# Nanobody substitutions against a hemerythrin domain-containing protein

The target is a hemerythrin domain-containing protein from Methanomassiliicoccus luminyensis.

Target sequence: MCGAVRRPMMDLFEMIRKEHKEIMKATERLIGSDPADRVDTMGDLIVRALTHMSAEEHSIYPAIEQLQGVYRSIGLRNEEDHYMARAVLNDLLYKGLDHEHWTAKLQLLRDLFQRHMESEEDITFGAIAGHFTQEEINELADKYRKTQAELTRVGVPASTMANR

Starting nanobody, numbered sequentially: QVQLVESGGGLVQAGGSLRLSCAASGFPLFLANVYWYRQAPGKEREWVAAISGISGTTRYADSVKGRFTISRDNAKNTVYLQMNSLKPEDTAVYYCNVQLEDLFGKPYEYWGQGTQVTVSA

Co-folded model of the target and the binder:
């Protein structure tokens, strides 16, 4: 009996790198989209980005933030980047921007993602690998995947409703 | 700004079919949970069907299972309620309800104006 290769592991870092590439591709598709396609393309980006960011926020960032000094600062800055990304996405969704301002803000989002992801893959991954055992990293990966699974579940609303 | 417009209601004979639409503007509808409710004269508004935002999971009230199907077309930003084998007791105003949270968790709820469905014996 072999074959417990467990892929599961597309290890944590490989999984995050793959999701980074997917988010960047979705961002570029949105930048290149016509207004008629924008709703669907925007939705794809948001689902990918929110799922990814929330998974990191409930797994690797809390772990790094328990460390001291510069390592704690790395986690905090990553969370601030996520806050800024959410703010830009929220504006793109709800602020009613005209096409030119919408496009400019989206290009700003692309630049933020690129800088954040490059720093994360270069610095944050090293901090994790240097301070946690492989078993602890596997536990982070499990938490990462569990957070993503939770985000896809939605229940039926409560029977009581707010007034219209 | 978010707007919801229901359409597709009308008069139909028992055993017939209707397809209701709830078209949204102002946000991608699949980010929200979408619900159909109905209210018959003299009765309280009751839940009929739901489709979850991200997962697309569907759920139905017992009174309509097997007869009604909720679905979503993301390209048209529209949710549908296909109503088959209609009965006079399905006569009601049908409302689309959207519940969502923005990316910081602030909740929003929107209702359409309603569309009348009348099923004659």
């Amino acid at each position: 009996m072999c074959g417990a290769v467990r892929r599961p592991m597309m290890d944590l870092f490989e999984m995050i790198r793959k999701e980074h590439k997917e988010i960047m591709k979705a961002t570029e598709r949105l930048i290149g989209s016509d207004p008629a396609d924008r709703v669907d393309t925007m939705g794809d980006l948001i689902v990918r980005a929110l799922t990814h960011m929330s998974a990191e926020e409930h797994s690797i960032y809390p772990a790094i933030e328990q460390l001291q000094g510069v390592y704690r600062s790395i986690g905090l800055r990553n969370e601030e980047d996520h806050y800024m990304a959410r703010a830009v996405l929220n504006d793109l969704l709800y602020k009613g921007l005209d096409h030119e301002h919408w496009t400019a803000k989206l290009q700003l989002l692309r630049d933020l993602f690129q800088r954040h992801m490059e720093s994360e893959e270069d610095i944050t991954f090293g901090a994790i690998a240097g301070h946690f055992t492989q078993e602890e990293i596997n536990e982070l990966a499990d938490k990462y995947r569990k957070t993503q699974a939770e985000l896809t579940r939605v229940g039926v609303p409560a029977s009581t409703m707010a007034n219209r | 700004q978010v707007q919801l417009v229901e359409s597709g209601g009308g008069l139909v004979q028992a055993g017939g079919s209707l397809r209701l639409s709830c078209a949204a503007s102002g946000f991608p509808l699949f980010l929200a949970n979408v619900y159909w409710y109905r209210q018959a004269p003299g009765k309280e508004r009751e839940w009929v069907a739901a489709i979850s935002g991200i997962s697309g999971t569907t759920r139905y009230a017992d009174s309509v299972k097997g007869r009604f199907t909720i679905s979503r077309d993301n390209a048209k930003n529209t949710v549908y309620l296909q109503m088959n084998s209609l009965k006079p007791e399905d006569t009601a105003v049908y409302y689309c309800n959207v519940q969502l949270e923005d990316l910081f968790g602030k909740p929003y709820e929107y209702w359409g104006q309603g569309t009348q469905v009348t099923v004659s014996a």

Every structure and binding effect described here is computed, not measured.

## N33M

Binder Asn33, in CDR1, grazes target Val154. Variant N33M has a predicted affinity about level with the starting design, which remains the baseline. The pose shifts and Met33 finds no lasting contact, so the extra hydrophobic length seems to go unused.

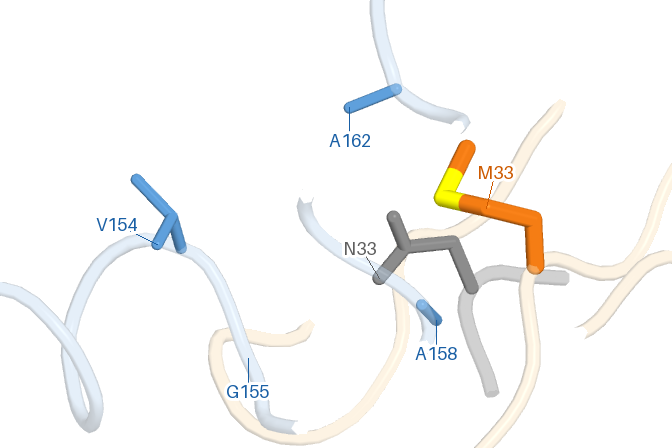
N33M near target Val154 and Gly155, with the old side chain gray, the new one orange and target residues blue. Dashes in these pictures mark polar contacts in a single prediction; the description keeps to bonds found in a majority of the models.

## I54V and D102Q

Binder Ile54 (CDR2) rests on target Val47, and Asp102 (CDR3) on target Asn90 and Tyr94. The predicted effect of I54V with D102Q is weaker binding, so the baseline stays. No reliable pose emerges. Either the shorter hydrophobic side chain or the longer, uncharged amide could be responsible.

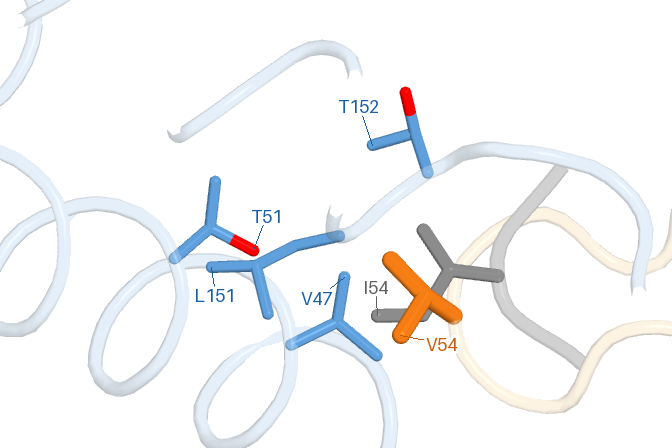
I54V beside target Val47, Thr51, Leu151 and Thr152.

## L100V and F104L

In CDR3, binder Leu100 brushes target Tyr94, while Phe104 lies against helical target residues Tyr83, Arg86, Ala87 and Asn90. Incorporating L100V and F104L is predicted to boost affinity, and both enter the baseline.

Val100 has no stable contact, and Leu104 keeps the phenylalanine's partners. Binder Phe30 trades target Val47 for Ile46 and Leu93, and binder Pro28 moves to target Tyr94. Leucine may fit the helix surface better than a rigid ring, though the substitutions are not separated here.

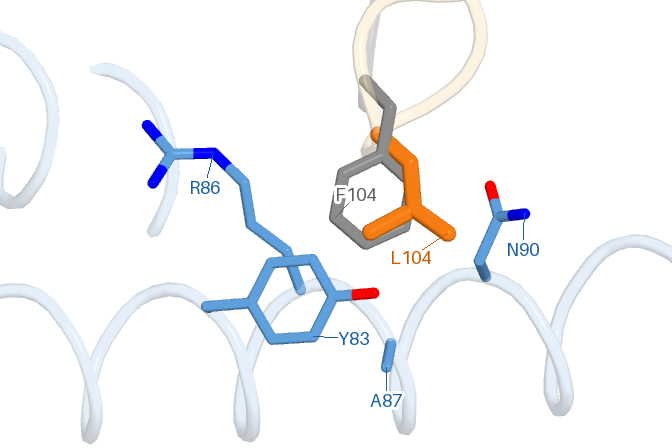
F104L against target Tyr83, Arg86, Ala87 and Asn90.

## Y35V

Binder Tyr35 (CDR1) meets a target loop, touching Val154 and Pro157 and hydrogen bonding to the Gly155 backbone. Variant Y35V has lower predicted affinity than the baseline and is dropped. The pose shifts, with Val35 out of steady contact. Valine probably lacks the reach, and it has no hydroxyl to offer the backbone.

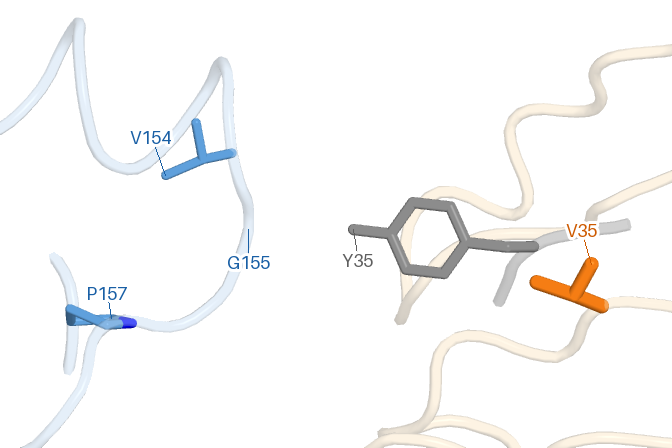
Y35V beside target Val154, Gly155 and Pro157.

## P28A and S55Y

Binder Pro28 (CDR1) sits on target Tyr94, and Ser55 (CDR2) hydrogen bonds to the target Thr152 backbone. The computed effect of P28A with S55Y is weaker binding, and neither is kept.

Ala28 only skims the target. Tyr55 reaches target Val47 and Thr152 and hydrogen bonds to Thr51, but in the shifted pose binder Tyr35 loses target Gly155 and Pro157. The new contacts apparently fail to repay those losses, or the loss of proline's rigidity.

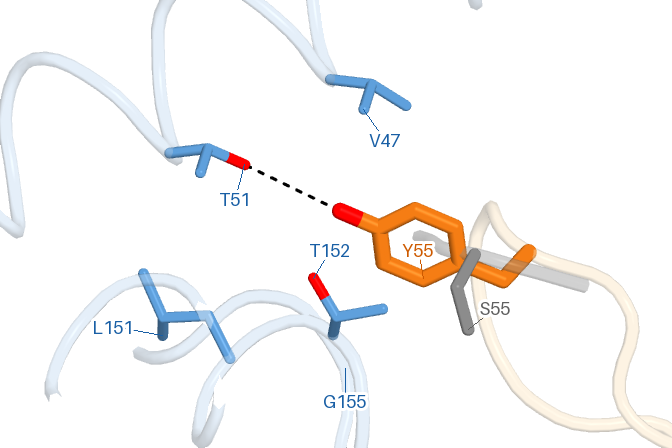
S55Y near target Val47, Thr51 and Thr152.

## F30V

Binder Phe30 (CDR1) covers target Gly43, Ile46 and Leu93. Incorporating F30V is predicted to boost affinity greatly, making this variant the baseline.

Val30 sits on target Gly43 and Val47. As the pose shifts, binder Phe27 reaches target Leu93 and binder Pro28 moves to target Val39 and Gly43. Glycine leaves the helix backbone exposed, and a compact side chain may let CDR1 settle against it more comfortably. The predicted gain comes even though binder Tyr35 loses its hydrogen bond.

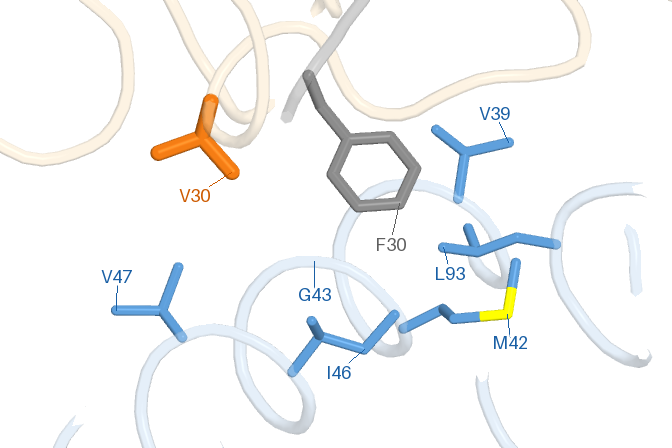
F30V among target Gly43, Ile46, Val47 and Leu93.

## Y35T and L103N

Binder Tyr35 now touches target Pro157 and Ala158. Binder Leu103 (CDR3) nestles among target Leu50, Arg86, Leu89 and Asn90, its backbone hydrogen bonding to Asn90. Variant Y35T/L103N has far lower predicted affinity, leaving the baseline unchanged. Its pose is uncertain. Removing a ring and placing an amide among leucines could both cost hydrophobic contact.

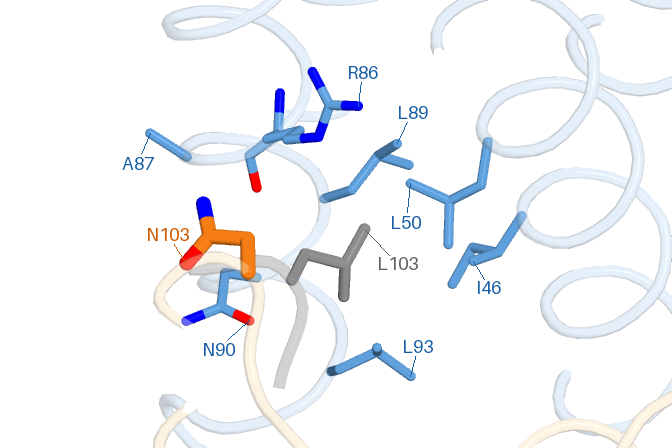
L103N, laid onto the earlier design's pose, near target Leu50, Arg86, Leu89 and Asn90.

## V30Y, I54M and L104S

Binder Val30 contacts target Gly43 and Val47, Ile54 contacts target Val47 and Thr152, and Leu104 lies on the target helix around Ala87. The predicted effect of V30Y, I54M and L104S is much weaker binding, and all are discarded. This variant cannot be placed on the target with confidence. Renewed bulk at binder position 30 and lost hydrophobic surface at 104 are plausible causes, though neither is isolated.

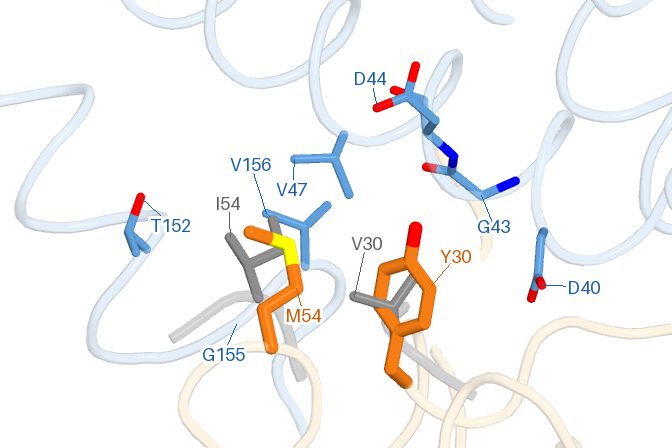
V30Y and I54M near target Gly43, Val47 and Thr152.

## Q99N, D102Y and L104I

In CDR3, binder Gln99 grazes target Ala158, Asp102 hydrogen bonds to target Asn90 and touches Tyr94, and Leu104 sits by target Tyr83 and Ala87. Incorporating Q99N, D102Y and L104I is expected to reduce affinity sharply, so the baseline stands. No dependable pose results. Tyrosine may be unable to reproduce the aspartate's short hydrogen bond, and isoleucine's branching near the backbone may fit poorly.

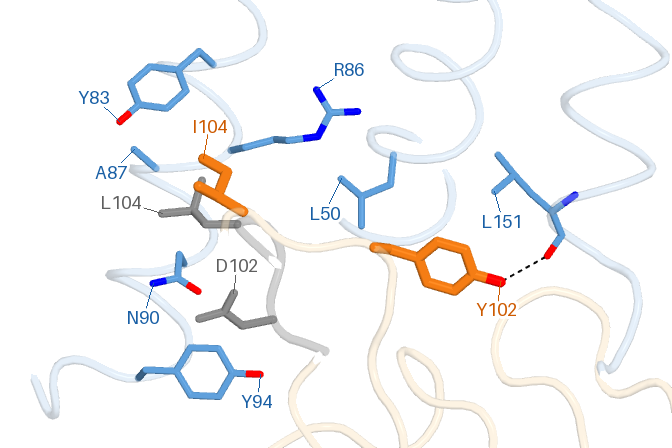
L104I and D102Y near target Tyr83, Ala87, Asn90 and Tyr94.

## R59A

Binder Arg59 (CDR2) has no persistent target contact. Variant R59A roughly matches the baseline in predicted affinity and is not adopted. Ala59 touches target Val156, but neither this small contact nor the loss of the charge appears to matter much.

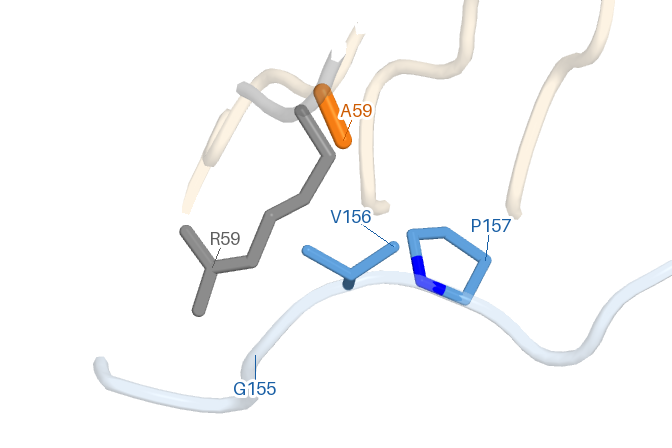
R59A near target Gly155, Val156 and Pro157.

## S55G, R59A and Q99H

Binder Ser55 hydrogen bonds to the backbone of target Thr152 and Val154, Arg59 has no steady partner, and Gln99 skims target Ala158. The predicted effect of S55G, R59A and Q99H is stronger binding, and all three join the baseline.

The new residues make little or no contact. Instead the pose shifts, bringing binder Pro28 to target Tyr94, Val30 to target Leu93, and Leu31 to target Leu50. Glycine may let CDR2 relax against the target. R59A alone is about neutral, which points to the other substitutions or to the combination.

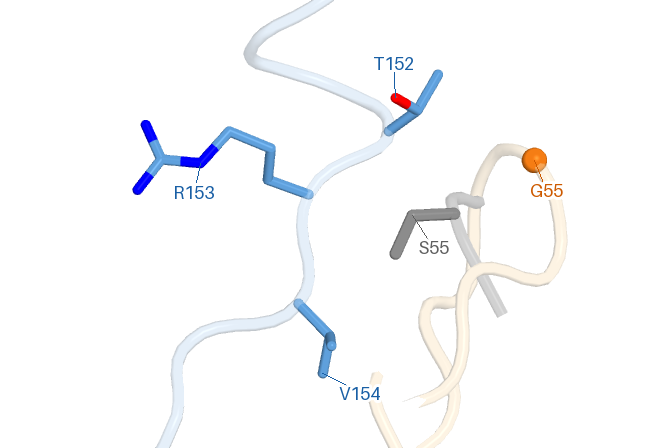
S55G beside target Thr152, Arg153 and Val154.

## L31M

Binder Leu31 (CDR1) bridges target Ile46 and Leu50. Incorporating L31M is predicted to reduce affinity, so leucine stays. Met31 keeps target Ile46 but loses Leu50, which binder Ile54 picks up. A branched side chain probably fills this hydrophobic patch better than a flexible, linear one.

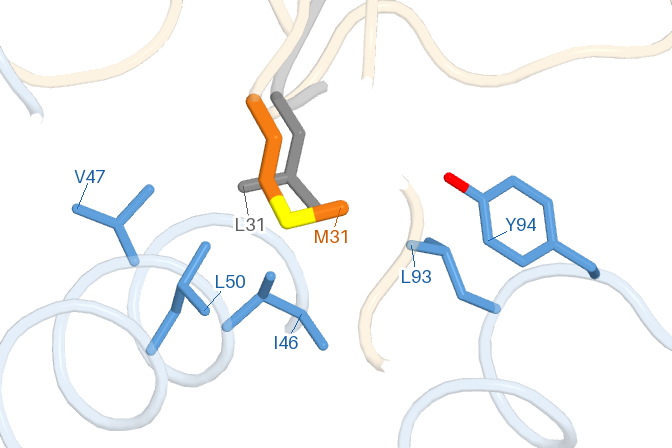
L31M near target Ile46 and Leu50.

## L31S and L104D

Binder Leu31 rests on target Ile46 and Leu50, and Leu104 on target Tyr83, Arg86, Ala87 and Asn90. Variant L31S/L104D falls far below the baseline in predicted affinity and is set aside. It has no well-defined pose. Both substitutions make a hydrophobic contact polar, and nearby target Arg86 does not seem to compensate by pairing with the aspartate.

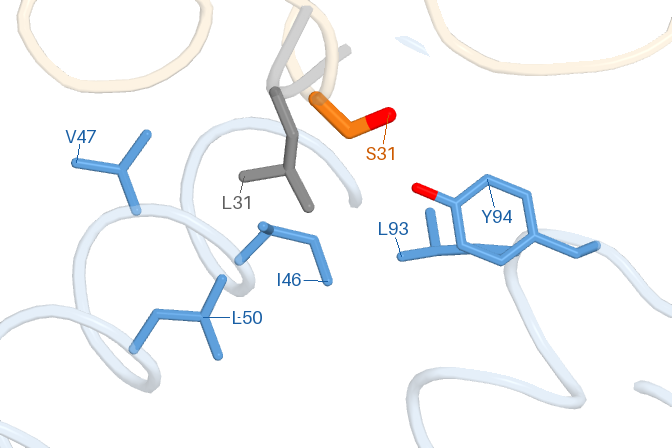
L31S near target Ile46, Leu50 and Leu93.

## L103S and L104F

Binder Leu103 contacts target Ile46, Arg86, Leu89 and Asn90, with backbone hydrogen bonds to Arg86 and Asn90. Neighboring Leu104 covers target Tyr83 and Ala87. The computed effect of L103S with L104F is much weaker binding, and the baseline holds. The pose is unresolved. Serine probably leaves the hydrophobic site underfilled, and the returning phenylalanine may add to the cost.

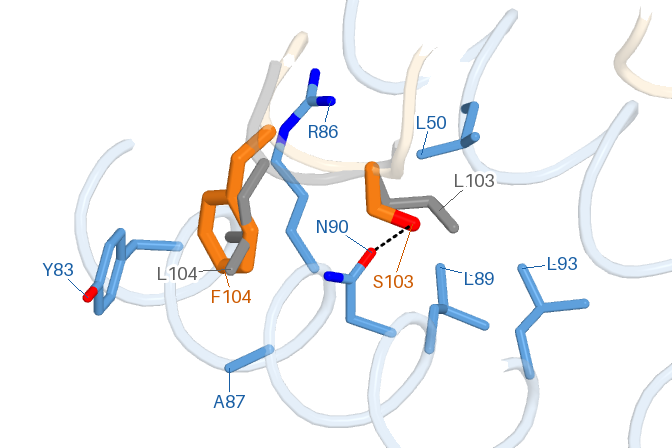
L103S and L104F near target Tyr83, Arg86, Leu89 and Asn90.

## N33Y, T57Q and L103W

Binder Asn33 now rests on target Val154, Thr57 (CDR2) hydrogen bonds to the target Thr152 backbone, and Leu103 sits between target Ile46 and Leu89. Incorporating N33Y, T57Q and L103W is predicted to reduce affinity greatly, so none is retained.

Tyr33 and Gln57 only brush the target loop, and the Thr152 bond is gone. Trp103 adds target Leu50 but loses the backbone bond to Arg86, while binder Leu31 loses that same Leu50. The larger side chains may push the binder out of position.

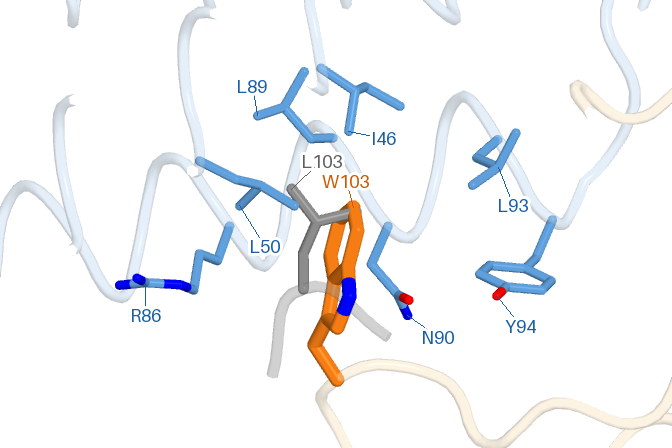
L103W among target Ile46, Leu50, Arg86, Leu89 and Asn90.

## Y35W, G55T and L104F

Binder Tyr35 lies along target Val154, Gly155 and Pro157, again hydrogen bonded to the Gly155 backbone. Binder Gly55 grazes target Thr152, and Leu104 covers the helix around target Ala87. Variant Y35W/G55T/L104F has far lower predicted affinity than the baseline and is dropped.

Trp35 touches target Val156 and Pro157 without the hydrogen bond, Thr55 bonds to the target Thr152 backbone, and Phe104 keeps leucine's partners. CDR1 slides off target Leu50 and Tyr94. The added bulk may disturb the overall fit, but no single cause stands out.

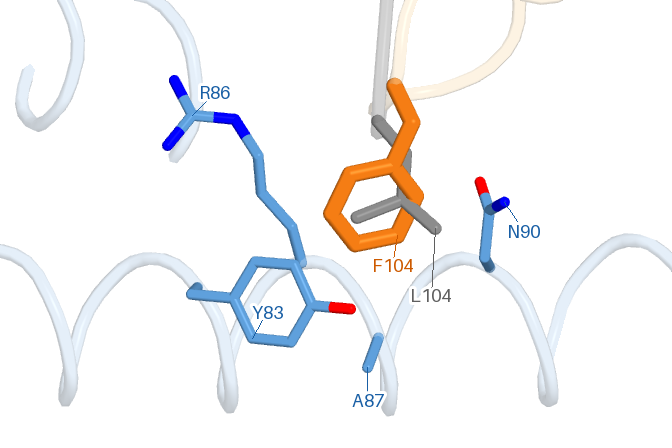
L104F against target Tyr83, Arg86, Ala87 and Asn90.

## Y35T

Binder Tyr35 holds the target loop through Val154, Gly155 and Pro157. The predicted effect of Y35T alone is weaker binding, so tyrosine remains. The pose shifts and Thr35 just reaches target Thr160. A hydroxyl seems insufficient without the ring that carries it out to the loop.

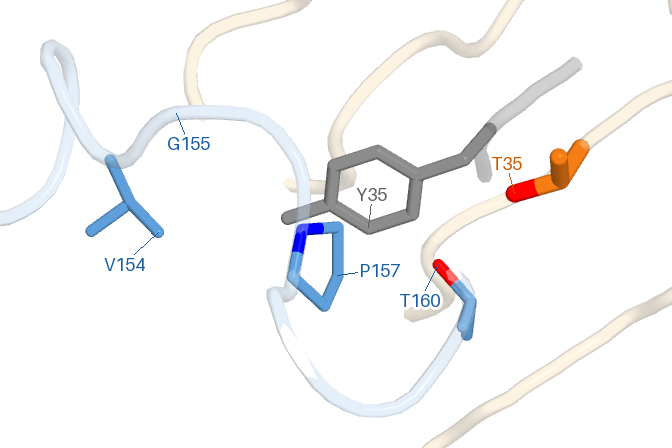
Y35T near target Val154, Gly155, Pro157 and Thr160.

## V30M, I54S and D102N

Binder Val30 touches target Gly43 and Leu93, Ile54 sits among target Val47, Thr51, Leu151 and Thr152, and Asp102 hydrogen bonds to target Asn90. Incorporating V30M, I54S and D102N is expected to reduce affinity sharply, leaving the baseline in place.

In the shifted pose, Met30 trades target Leu93 for Val47. Ser54 exchanges its packing for a hydrogen bond to the target Thr152 backbone, and Asn102 keeps its neighbors but loses the Asn90 bond. Any of these losses could contribute.

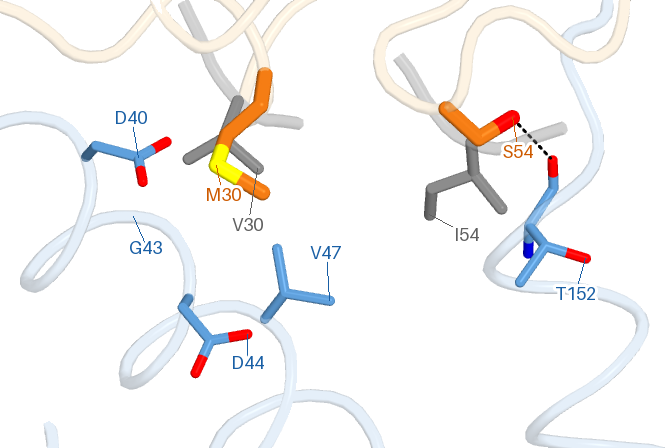
I54S and V30M near target Gly43, Val47 and Thr152, with the old binder laid onto the new pose.

## The best design and what the target wants

The best design carries F30V, S55G, R59A, Q99H, L100V and F104L. Its modelled interface is confident, and its predicted binding is far stronger than that of the starting nanobody.

Final sequence: QVQLVESGGGLVQAGGSLRLSCAASGFPLVLANVYWYRQAPGKEREWVAAISGIGGTTAYADSVKGRFTISRDNAKNTVYLQMNSLKPEDTAVYYCNVHVEDLLGKPYEYWGQGTQVTVSA

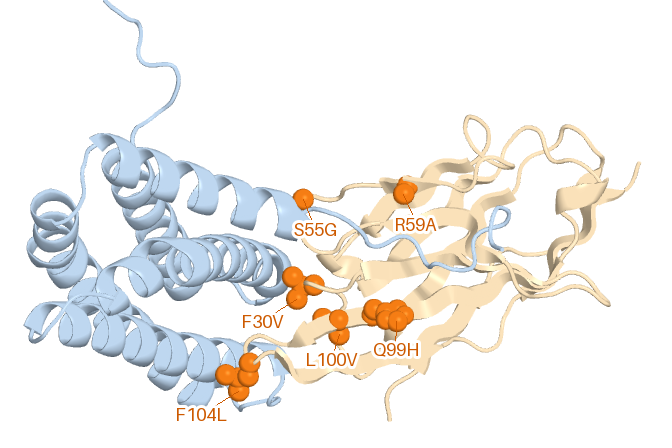
The final complex, with the target pale blue, the binder pale orange and side chains that differ from the start as orange spheres.

The predictions favor compact, branched hydrophobic side chains against the target's helices. Binder Val30 suits target Gly43 and Leu93, with the clearest gain from a single substitution, and Leu31 suits target Ile46 and Leu50. On evidence from combined substitutions only, they also favor binder Ile54 by target Val47 and Leu151, Leu103 by target Leu89, and Leu104 by target Tyr83 and Ala87. Binder Asp102 and the Leu103 backbone supply hydrogen bonds to target Asn90, while binder Phe27 and Pro28 cover target Tyr94.

At the target loop around Gly155 and Pro157, the predictions favor the reach of tyrosine at binder position 35. Binder Ser52 and Thr57 bond to the target Thr152 backbone, and the best design has glycine between them at 55.

The changes to avoid, as modelled, are bulk at binder position 30, methionine at 31 and short side chains at 35. More tentatively, the predictions disfavor polar replacements at 31, 54, 103 and 104 and aromatic ones at 103 and 104. An added hydrogen bond does not by itself signal better predicted binding when packing is lost elsewhere.